# Side-chain replacements in a nanobody designed against a DUF6898 protein

The target was a DUF6898 domain-containing protein from Rhodospirillaceae, possibly a single domain of the full protein. Its site comprised strand residues Leu13 to Tyr18 and Ile28, with helical residues Asp10, Thr11, Arg46 and Lys50. All structures and effects described here are model predictions, untested by experiment.

Target sequence: MARHQDPQPDTVLFEFVYQGAFVRVSAIDPQTNTEVRMVGDPNLSRESLKAAALRKLIWVMRRDGKLR

Starting nanobody: QVQLVESGGGLVQAGGSLRLSCAASGRTSRLLMMGWFRQAPGKEREFVAAITRIGGRTYYADSVKGRFTISRDNAKNTVYLQMNSLKPEDTAVYYCAASPEADSLYYKPSRYDYWGQGTQVTVSS

A model of the two together, with the target as the first chain:
């Protein structure tokens, strides 16, 4: 099973769905098709939300043995 | 980087049609949302239409719904705006916009990272 480098922000696909009091943020690593979702504060910047979602993505990918 | 180039603007009589094109170049495979905005003199830039890459969902401002159709040719990395039944109030500079992220706030200019230079559409009565 191939192991990968940590995904970089510019290679990850993000989706934002704003639902009033919160925003659902999805982050997908297209190489491994790993997807995570988190709930964020809709008043935070897009970059802050992406950074948080990326951290969760990396944590899940490491837990699942996909990263070097 | 992504570059967007609009074409197809011009002068047209009321009731006529125009088709705008927006060609994207650069790192285009991750443009998950593309759209059209317009700005008339003395007015704020307003949302016209948007389309998502995944699912092909389309969104329209109420003022253009039923008259304008947005479509996307992923093979050419090009988005089109077919404008029918044009009215003098459609006169504006039309801007193509794109975002690497899908965003439910598609109608806000601040959610788009890349912008074209604009193409003038003038509708005479």
């Amino acid at each position: 099973m191939a192991r990968h480098q940590d995904p970089q922000p510019d290679t990850v696909l993000f989706e934002f769905v704003y639902q009033g009091a919160f925003v659902r943020v999805s982050a997908i690593d297209p190489q491994t098709n790993t997807e995570v979702r988190m709930v964020g504060d809709p008043n935070l910047s897009r970059e802050s939300l992406k950074a948080a979602a990326l951290r969760k993505l990396i944590w899940v990918m490491r837990r699942d043995g996909k990263l070097r | 980087q992504v570059q967007l180039v609009e074409s197809g603007g011009g002068l047209v009589q009321a009731g006529g049609s125009l088709r705008l094109s927006c060609a994207a170049s650069g790192r285009t495979s991750r443009l998950l949302m593309m759209g059209w905005f317009r700005q008339a003199p003395g007015k704020e830039r307003e949302f016209v239409a948007a389309i998502t890459r995944i699912g092909g969902r389309t969104y329209y401002a109420d003022s253009v719904k039923g008259r304008f159709t947005i479509s996307r040719d992923n093979a050419k990395n090009t988005v089109y705006l077919q404008m029918n039944s044009l009215k003098p109030e459609d006169t504006a500079v039309y801007y193509c916009a794109a975002s690497p992220e899908a965003d439910s706030l598609y109608y806000k200019p601040s959610r788009y990272d890349y912008w074209g230079q604009g193409t003038q559409v003038t509708v005479s009565s």

Residues were numbered sequentially along each chain, without an antibody numbering scheme. Initially, the nanobody's CDR3 loop ran alongside the target's Phe14–Tyr18 strand, while CDR1 reached target Asp10. Each mutant was compared with the parent sequence, the best design up to that point.

(1) D103S replaced a CDR3 aspartate that lay against target Phe16. The predicted effect was strongly negative, and the nanobody could no longer be placed reliably. That contact hardly explained the loss; the aspartate may have helped shape the loop.

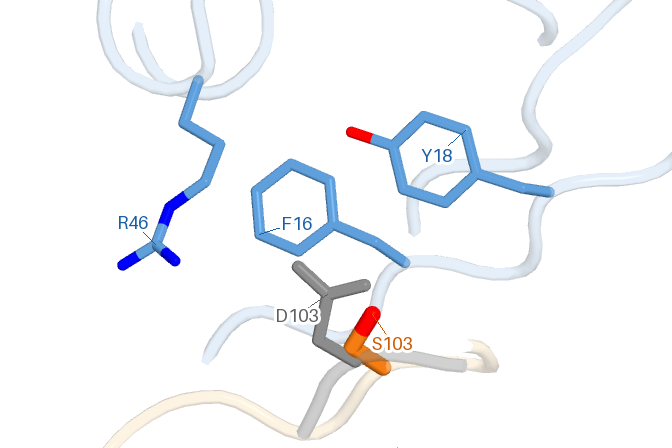
D103S near target Phe16, Tyr18 and Arg46, with the old side chain gray, the new one orange and target residues blue. Throughout, dashed lines are the polar contacts of just the one model drawn; the text counts only contacts that most of the models share.

(2) I54R changed a CDR2 isoleucine that had no consistent target contact. The modelled interaction got stronger, and this mutant became the parent sequence. Arg54 formed salt bridges with target Glu15 and Glu35 and touched Ile28, probably supplying a positive charge that this acidic patch had lacked.

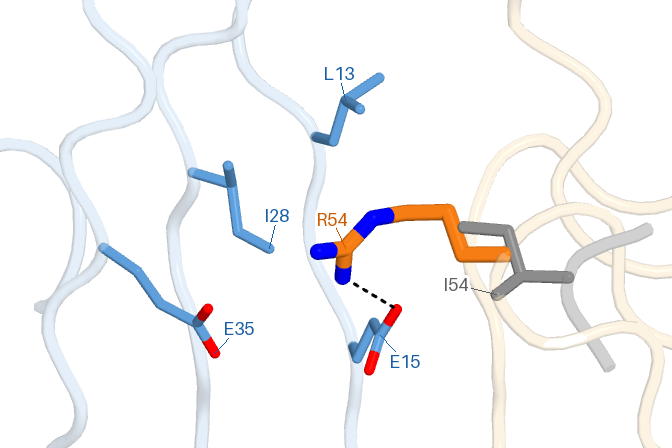
I54R with target Leu13, Glu15, Ile28 and Glu35.

(3) R54I+S104T removed those salt bridges and altered CDR3 Ser104, which touched target Val17 and hydrogen-bonded to the backbones of Phe16 and Tyr18. The modelled interaction became much weaker, with no dependable binding geometry. Because the starting design had docked with Ile54, the threonine was the likelier cause.

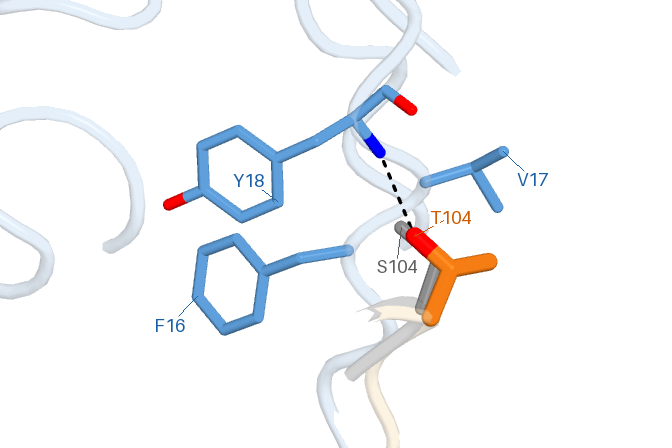
S104T with target Phe16, Val17 and Tyr18.

(4) L105S+R111N replaced two CDR3 residues that rested against target Tyr18, the arginine also hydrogen-bonding to it. A large negative effect was predicted, and the complex became uncertain. Shorter polar side chains probably left the aromatic ring uncovered, although the two replacements could not be judged separately.

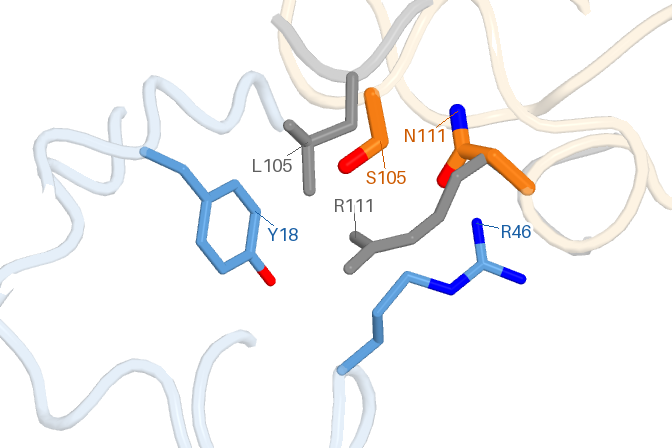
L105S+R111N, overlaid on the parent's pose, with target Tyr18 and Arg46.

(5) E101A+D103N neutralized two CDR3 acids. Glu101 had formed salt bridges with target Arg46 and Lys50 while lying against Phe14 and Phe16; Asp103 had also touched Phe16. The modelled interaction weakened sharply, and no clear docking emerged. Lost charge pairing was a plausible cause, but position 103 had already proved sensitive alone.

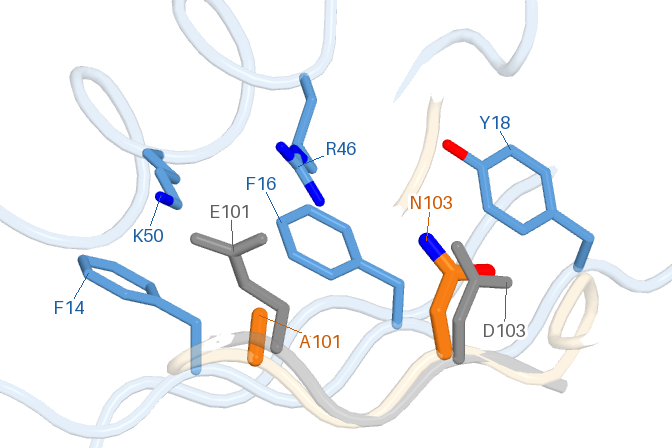
E101A+D103N with target Phe14, Phe16, Tyr18, Arg46 and Lys50.

(6) R30P+A102S altered CDR1 Arg30, which hydrogen-bonded to the backbones of target Asp10 and Val12, and CDR3 Ala102, which paired backbone to backbone with Phe14 and Phe16 and touched Glu15. The predicted effect was positive, and both replacements were carried forward. Pro30 met target Leu13, and Ser102 kept the alanine's contacts. Nanobody Arg54 settled against Glu15, while Arg27 lost its salt bridge to Asp10. Proline may have stiffened CDR1, but neither replacement was isolated.

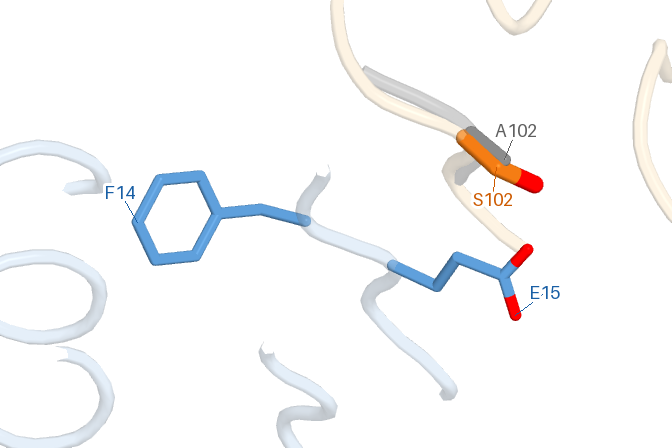
A102S with target Phe14 and Glu15.

(7) In S29D+L32Q, both changes fell in CDR1, where Ser29 hydrogen-bonded to the target's Asp10 backbone and Leu32 touched Leu13. The modelled interaction got weaker. Gln32 still reached Leu13, but Asp29 traded the hydrogen bond for a like-charge contact with Asp10. Nanobody Glu101 also neared target Glu47, so repulsion may have contributed at both places.

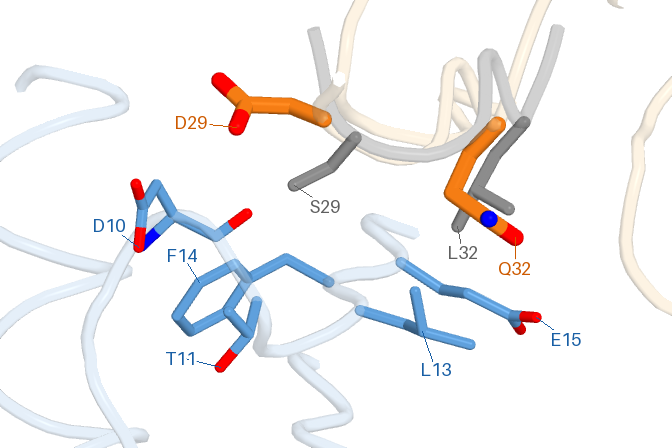
S29D+L32Q with target Asp10, Thr11, Leu13, Phe14 and Glu15.

(8) L32S+S102D replaced the leucine touching target Leu13 and the serine paired with the target strand beside Glu15. The predicted effect was positive, giving a new parent sequence. Ser32 only grazed Phe14, and Asp102 retained the backbone bonds despite approaching the like charge of Glu15. Nanobody Arg57 gained a salt bridge to Glu15, Asp103 met Phe16, and Arg111 gained a backbone hydrogen bond with Arg46. Pro30 left Leu13, and Arg54 lay less snugly against Glu15. Arg57 may have offset the crowding of the two acids.

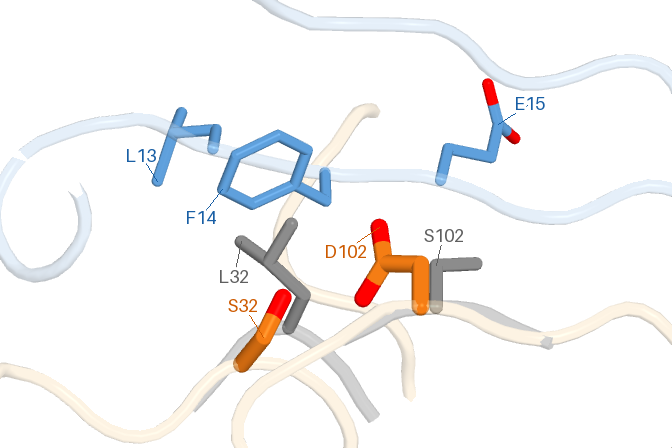
L32S+S102D with target Leu13, Phe14 and Glu15.

(9) D102N removed the charge next to target Glu15 while keeping a similar side-chain shape. The modelled interaction weakened, and the parent was retained. Asn102 preserved the backbone bonds and the Glu15 contact without the repulsion, so the contacts did not explain the preference for aspartate.

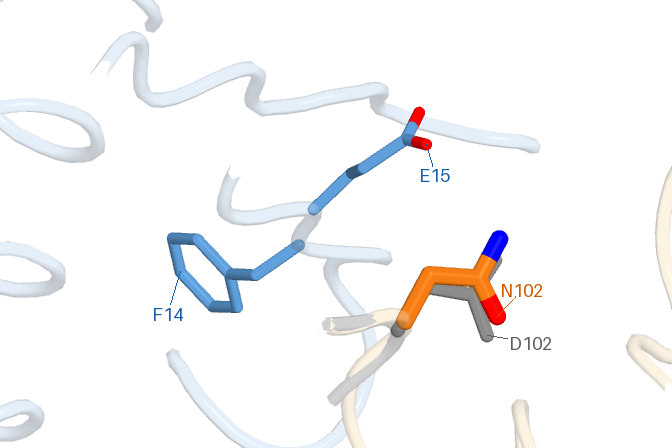
D102N with target Phe14 and Glu15.

(10) R111W+D113E changed CDR3 Arg111, which engaged target Tyr18 and Arg46, and Asp113, which formed a salt bridge with Arg46. The predicted effect was markedly negative, leaving the nanobody's position unresolved. Tryptophan's bulk or glutamate's extra length may have disturbed this closely linked group.

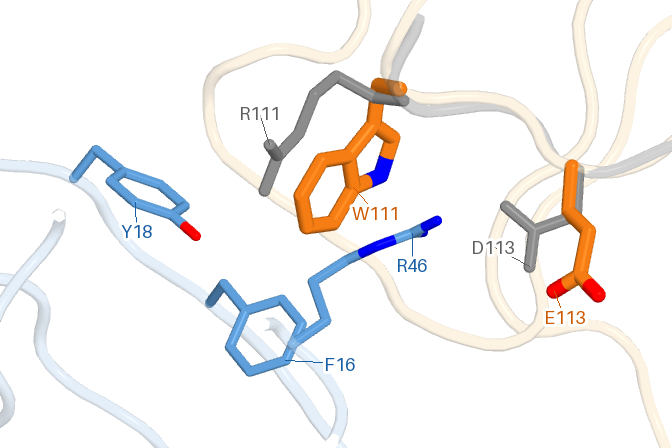
R111W+D113E, overlaid on the parent's pose, with target Phe16, Tyr18 and Arg46.

(11) S104T alone added a methyl group to the serine lying along target Phe16, Val17 and Tyr18. The modelled interaction got far weaker. Thr104 made the same contacts, which therefore offered no explanation. A branched side chain may have strained this tight position, consistent with mutant 3.

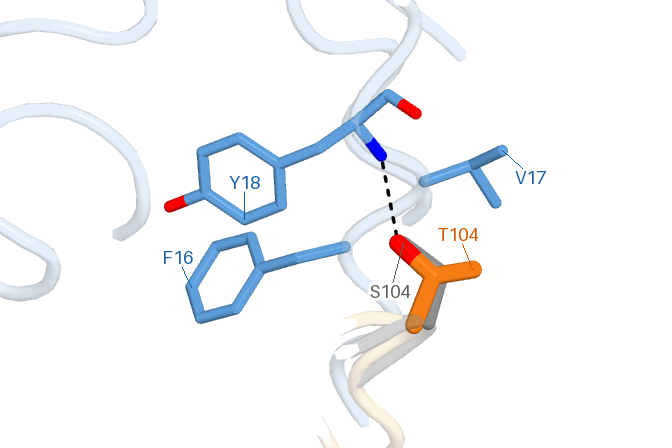
S104T with target Phe16, Val17 and Tyr18.

(12) R54S+E101L removed two sets of salt bridges, from Arg54 to target Glu15 and Glu35, and from Glu101 to Arg46 and Lys50. The predicted effect was strongly negative, with no well-defined complex. Leucine might have suited the neighboring target phenylalanines but could not pair with the basic residues. Its share of the loss was not isolated.

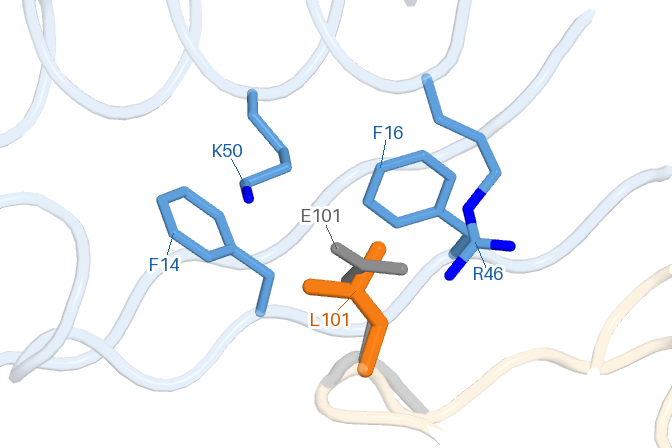
E101L with target Phe14, Phe16, Arg46 and Lys50.

(13) S104L+R111L put leucines in place of two residues that hydrogen-bonded to target Tyr18, at its backbone in the case of Ser104. The modelled interaction weakened greatly, and docking became unreliable. Leucine side chains cannot form such bonds, and position 104 may also have lacked room.

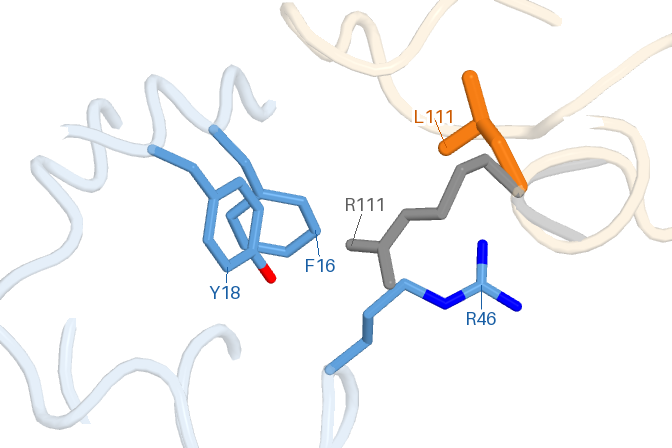
R111L, overlaid on the parent's pose, with target Phe16, Tyr18 and Arg46.

(14) R54I restored the original CDR2 residue. The arginine had paired with target Glu15 and Glu35 and touched Ile28, but also lay near positively charged Arg37. The predicted effect was positive, and the reversion entered the parent sequence. Ile54 now nestled against target Leu13 and Ile28. With nanobody Arg57 serving Glu15, hydrophobic contact and relief from repulsion probably outweighed the salt bridges that had helped in mutant 2.

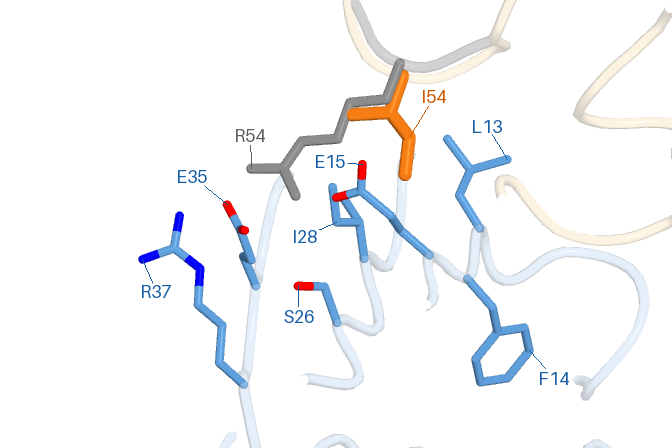
R54I with target Leu13, Phe14, Glu15, Ser26, Ile28, Glu35 and Arg37.

(15) R53G removed the CDR2 side chain that leaned on target Leu13. A much weaker modelled interaction resulted, without a reliable placement. Glycine offered no cover for the leucine and may have loosened the loop.

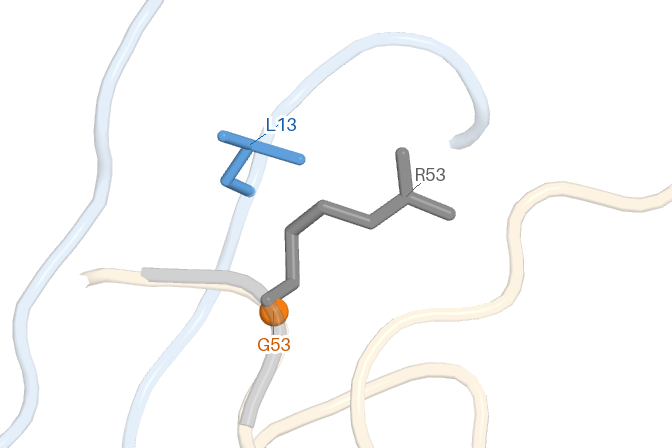
R53G, overlaid on the parent's pose, with target Leu13.

(16) R53Y exchanged the same arginine beside target Leu13 for an aromatic residue. Here too the predicted effect was strongly negative and the complex ill-defined. Bulk alone was apparently insufficient; arginine's flexible chain or its charge may have mattered.

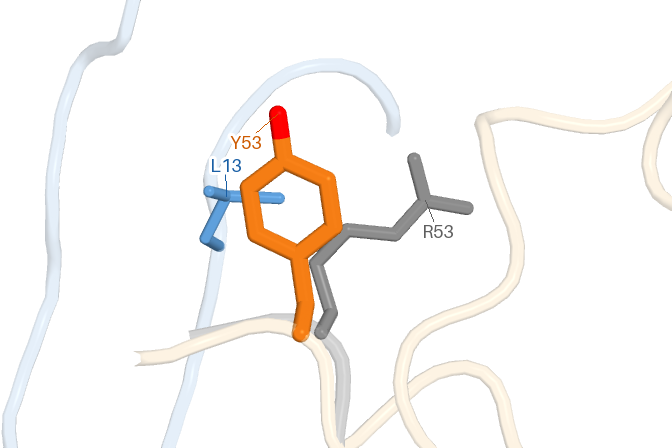
R53Y, overlaid on the parent's pose, with target Leu13.

(17) P30F+D102E enlarged Pro30, by now touching target Asp10, and the strand-pairing Asp102. The modelled interaction became far weaker. Phe30 reached Asp10 and Thr11, Glu102 kept the aspartate's contacts, and nanobody Arg27 regained its salt bridge to Asp10. However, Ile54 lost target Ile28, suggesting that one or both larger residues had shifted the fit.

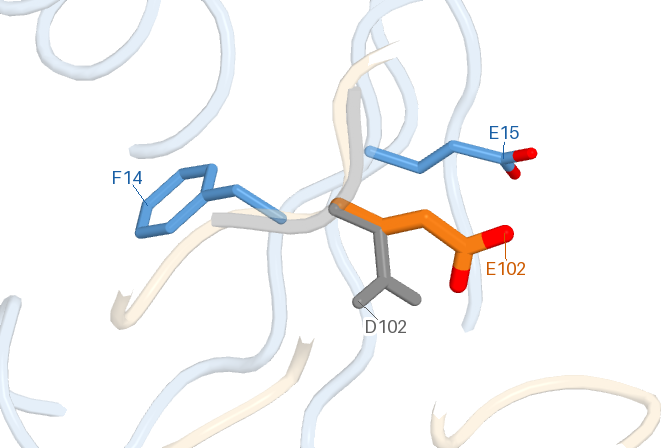
D102E with target Phe14 and Glu15.

(18) R57M replaced the CDR2 arginine that formed a salt bridge with target Glu15. The predicted effect was large and negative. Met57 found no lasting target contact, and nanobody Pro30 lost Asp10. Removing the positive charge probably left Glu15 uncompensated beside the nanobody's Asp102.

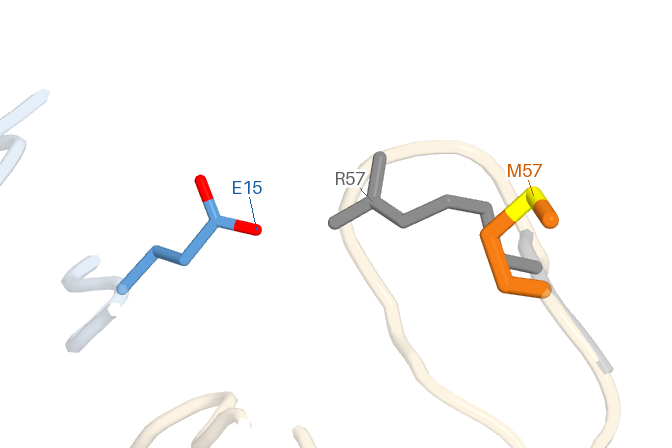
R57M with target Glu15.

(19) S29G+D102S changed Ser29, which only brushed target Asp10, and Asp102, which lay against Glu15. The modelled interaction got much weaker. Gly29 still brushed Asp10, Ser102 kept the backbone bonds, nanobody Pro30 gained target Thr11 and Leu13, and Ile54 gained Glu15. These contacts did not explain the loss, which agreed in direction with D102N but could also have reflected glycine's flexibility.

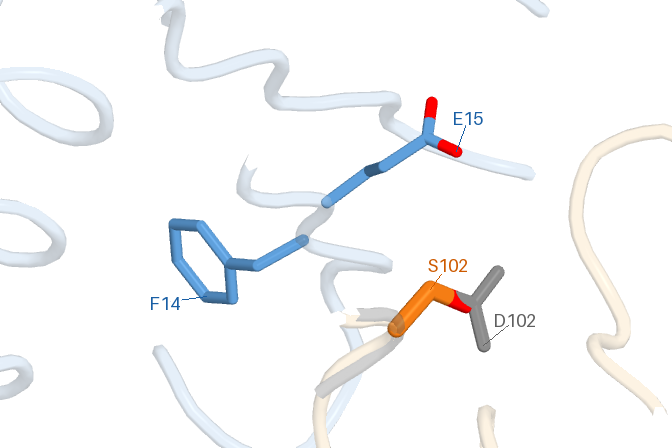
D102S with target Phe14 and Glu15.

The best design was mutant 14, which differed from the start by R30P+L32S+A102D. Its modelled interaction was far stronger than the starting nanobody's, and its interface was predicted with confidence.

Final nanobody: QVQLVESGGGLVQAGGSLRLSCAASGRTSPLSMMGWFRQAPGKEREFVAAITRIGGRTYYADSVKGRFTISRDNAKNTVYLQMNSLKPEDTAVYYCAASPEDDSLYYKPSRYDYWGQGTQVTVSS

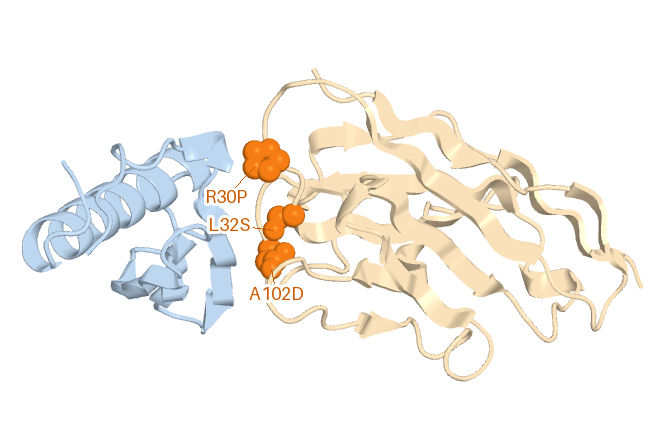
The final complex, with the target pale blue, the nanobody pale orange and side chains differing from the start as orange spheres.

The predictions favored a binder whose CDR3 paired with the target's Phe14–Tyr18 strand through backbone bonds at positions 102 and 104. They favored aspartate at 102 and 103 and a small, unbranched serine at 104. Acidic Glu101 and Asp113 faced the target's basic Arg46, with Glu101 also reaching Lys50, while Leu105 and Arg111 covered target Tyr18; these four were changed only in paired replacements, so their individual weights remained uncertain. In CDR2, the predictions favored Arg53 against target Leu13, a positive charge at 57 for Glu15 and, once that salt bridge was present, hydrophobic Ile54 against Leu13 and Ile28. CDR1 accommodated Pro30 and Ser32 at the periphery. They disfavored enlarging position 104, replacing Arg53 and removing the charge at 57, 102 or 103, and less conclusively an acid at position 29 beside target Asp10.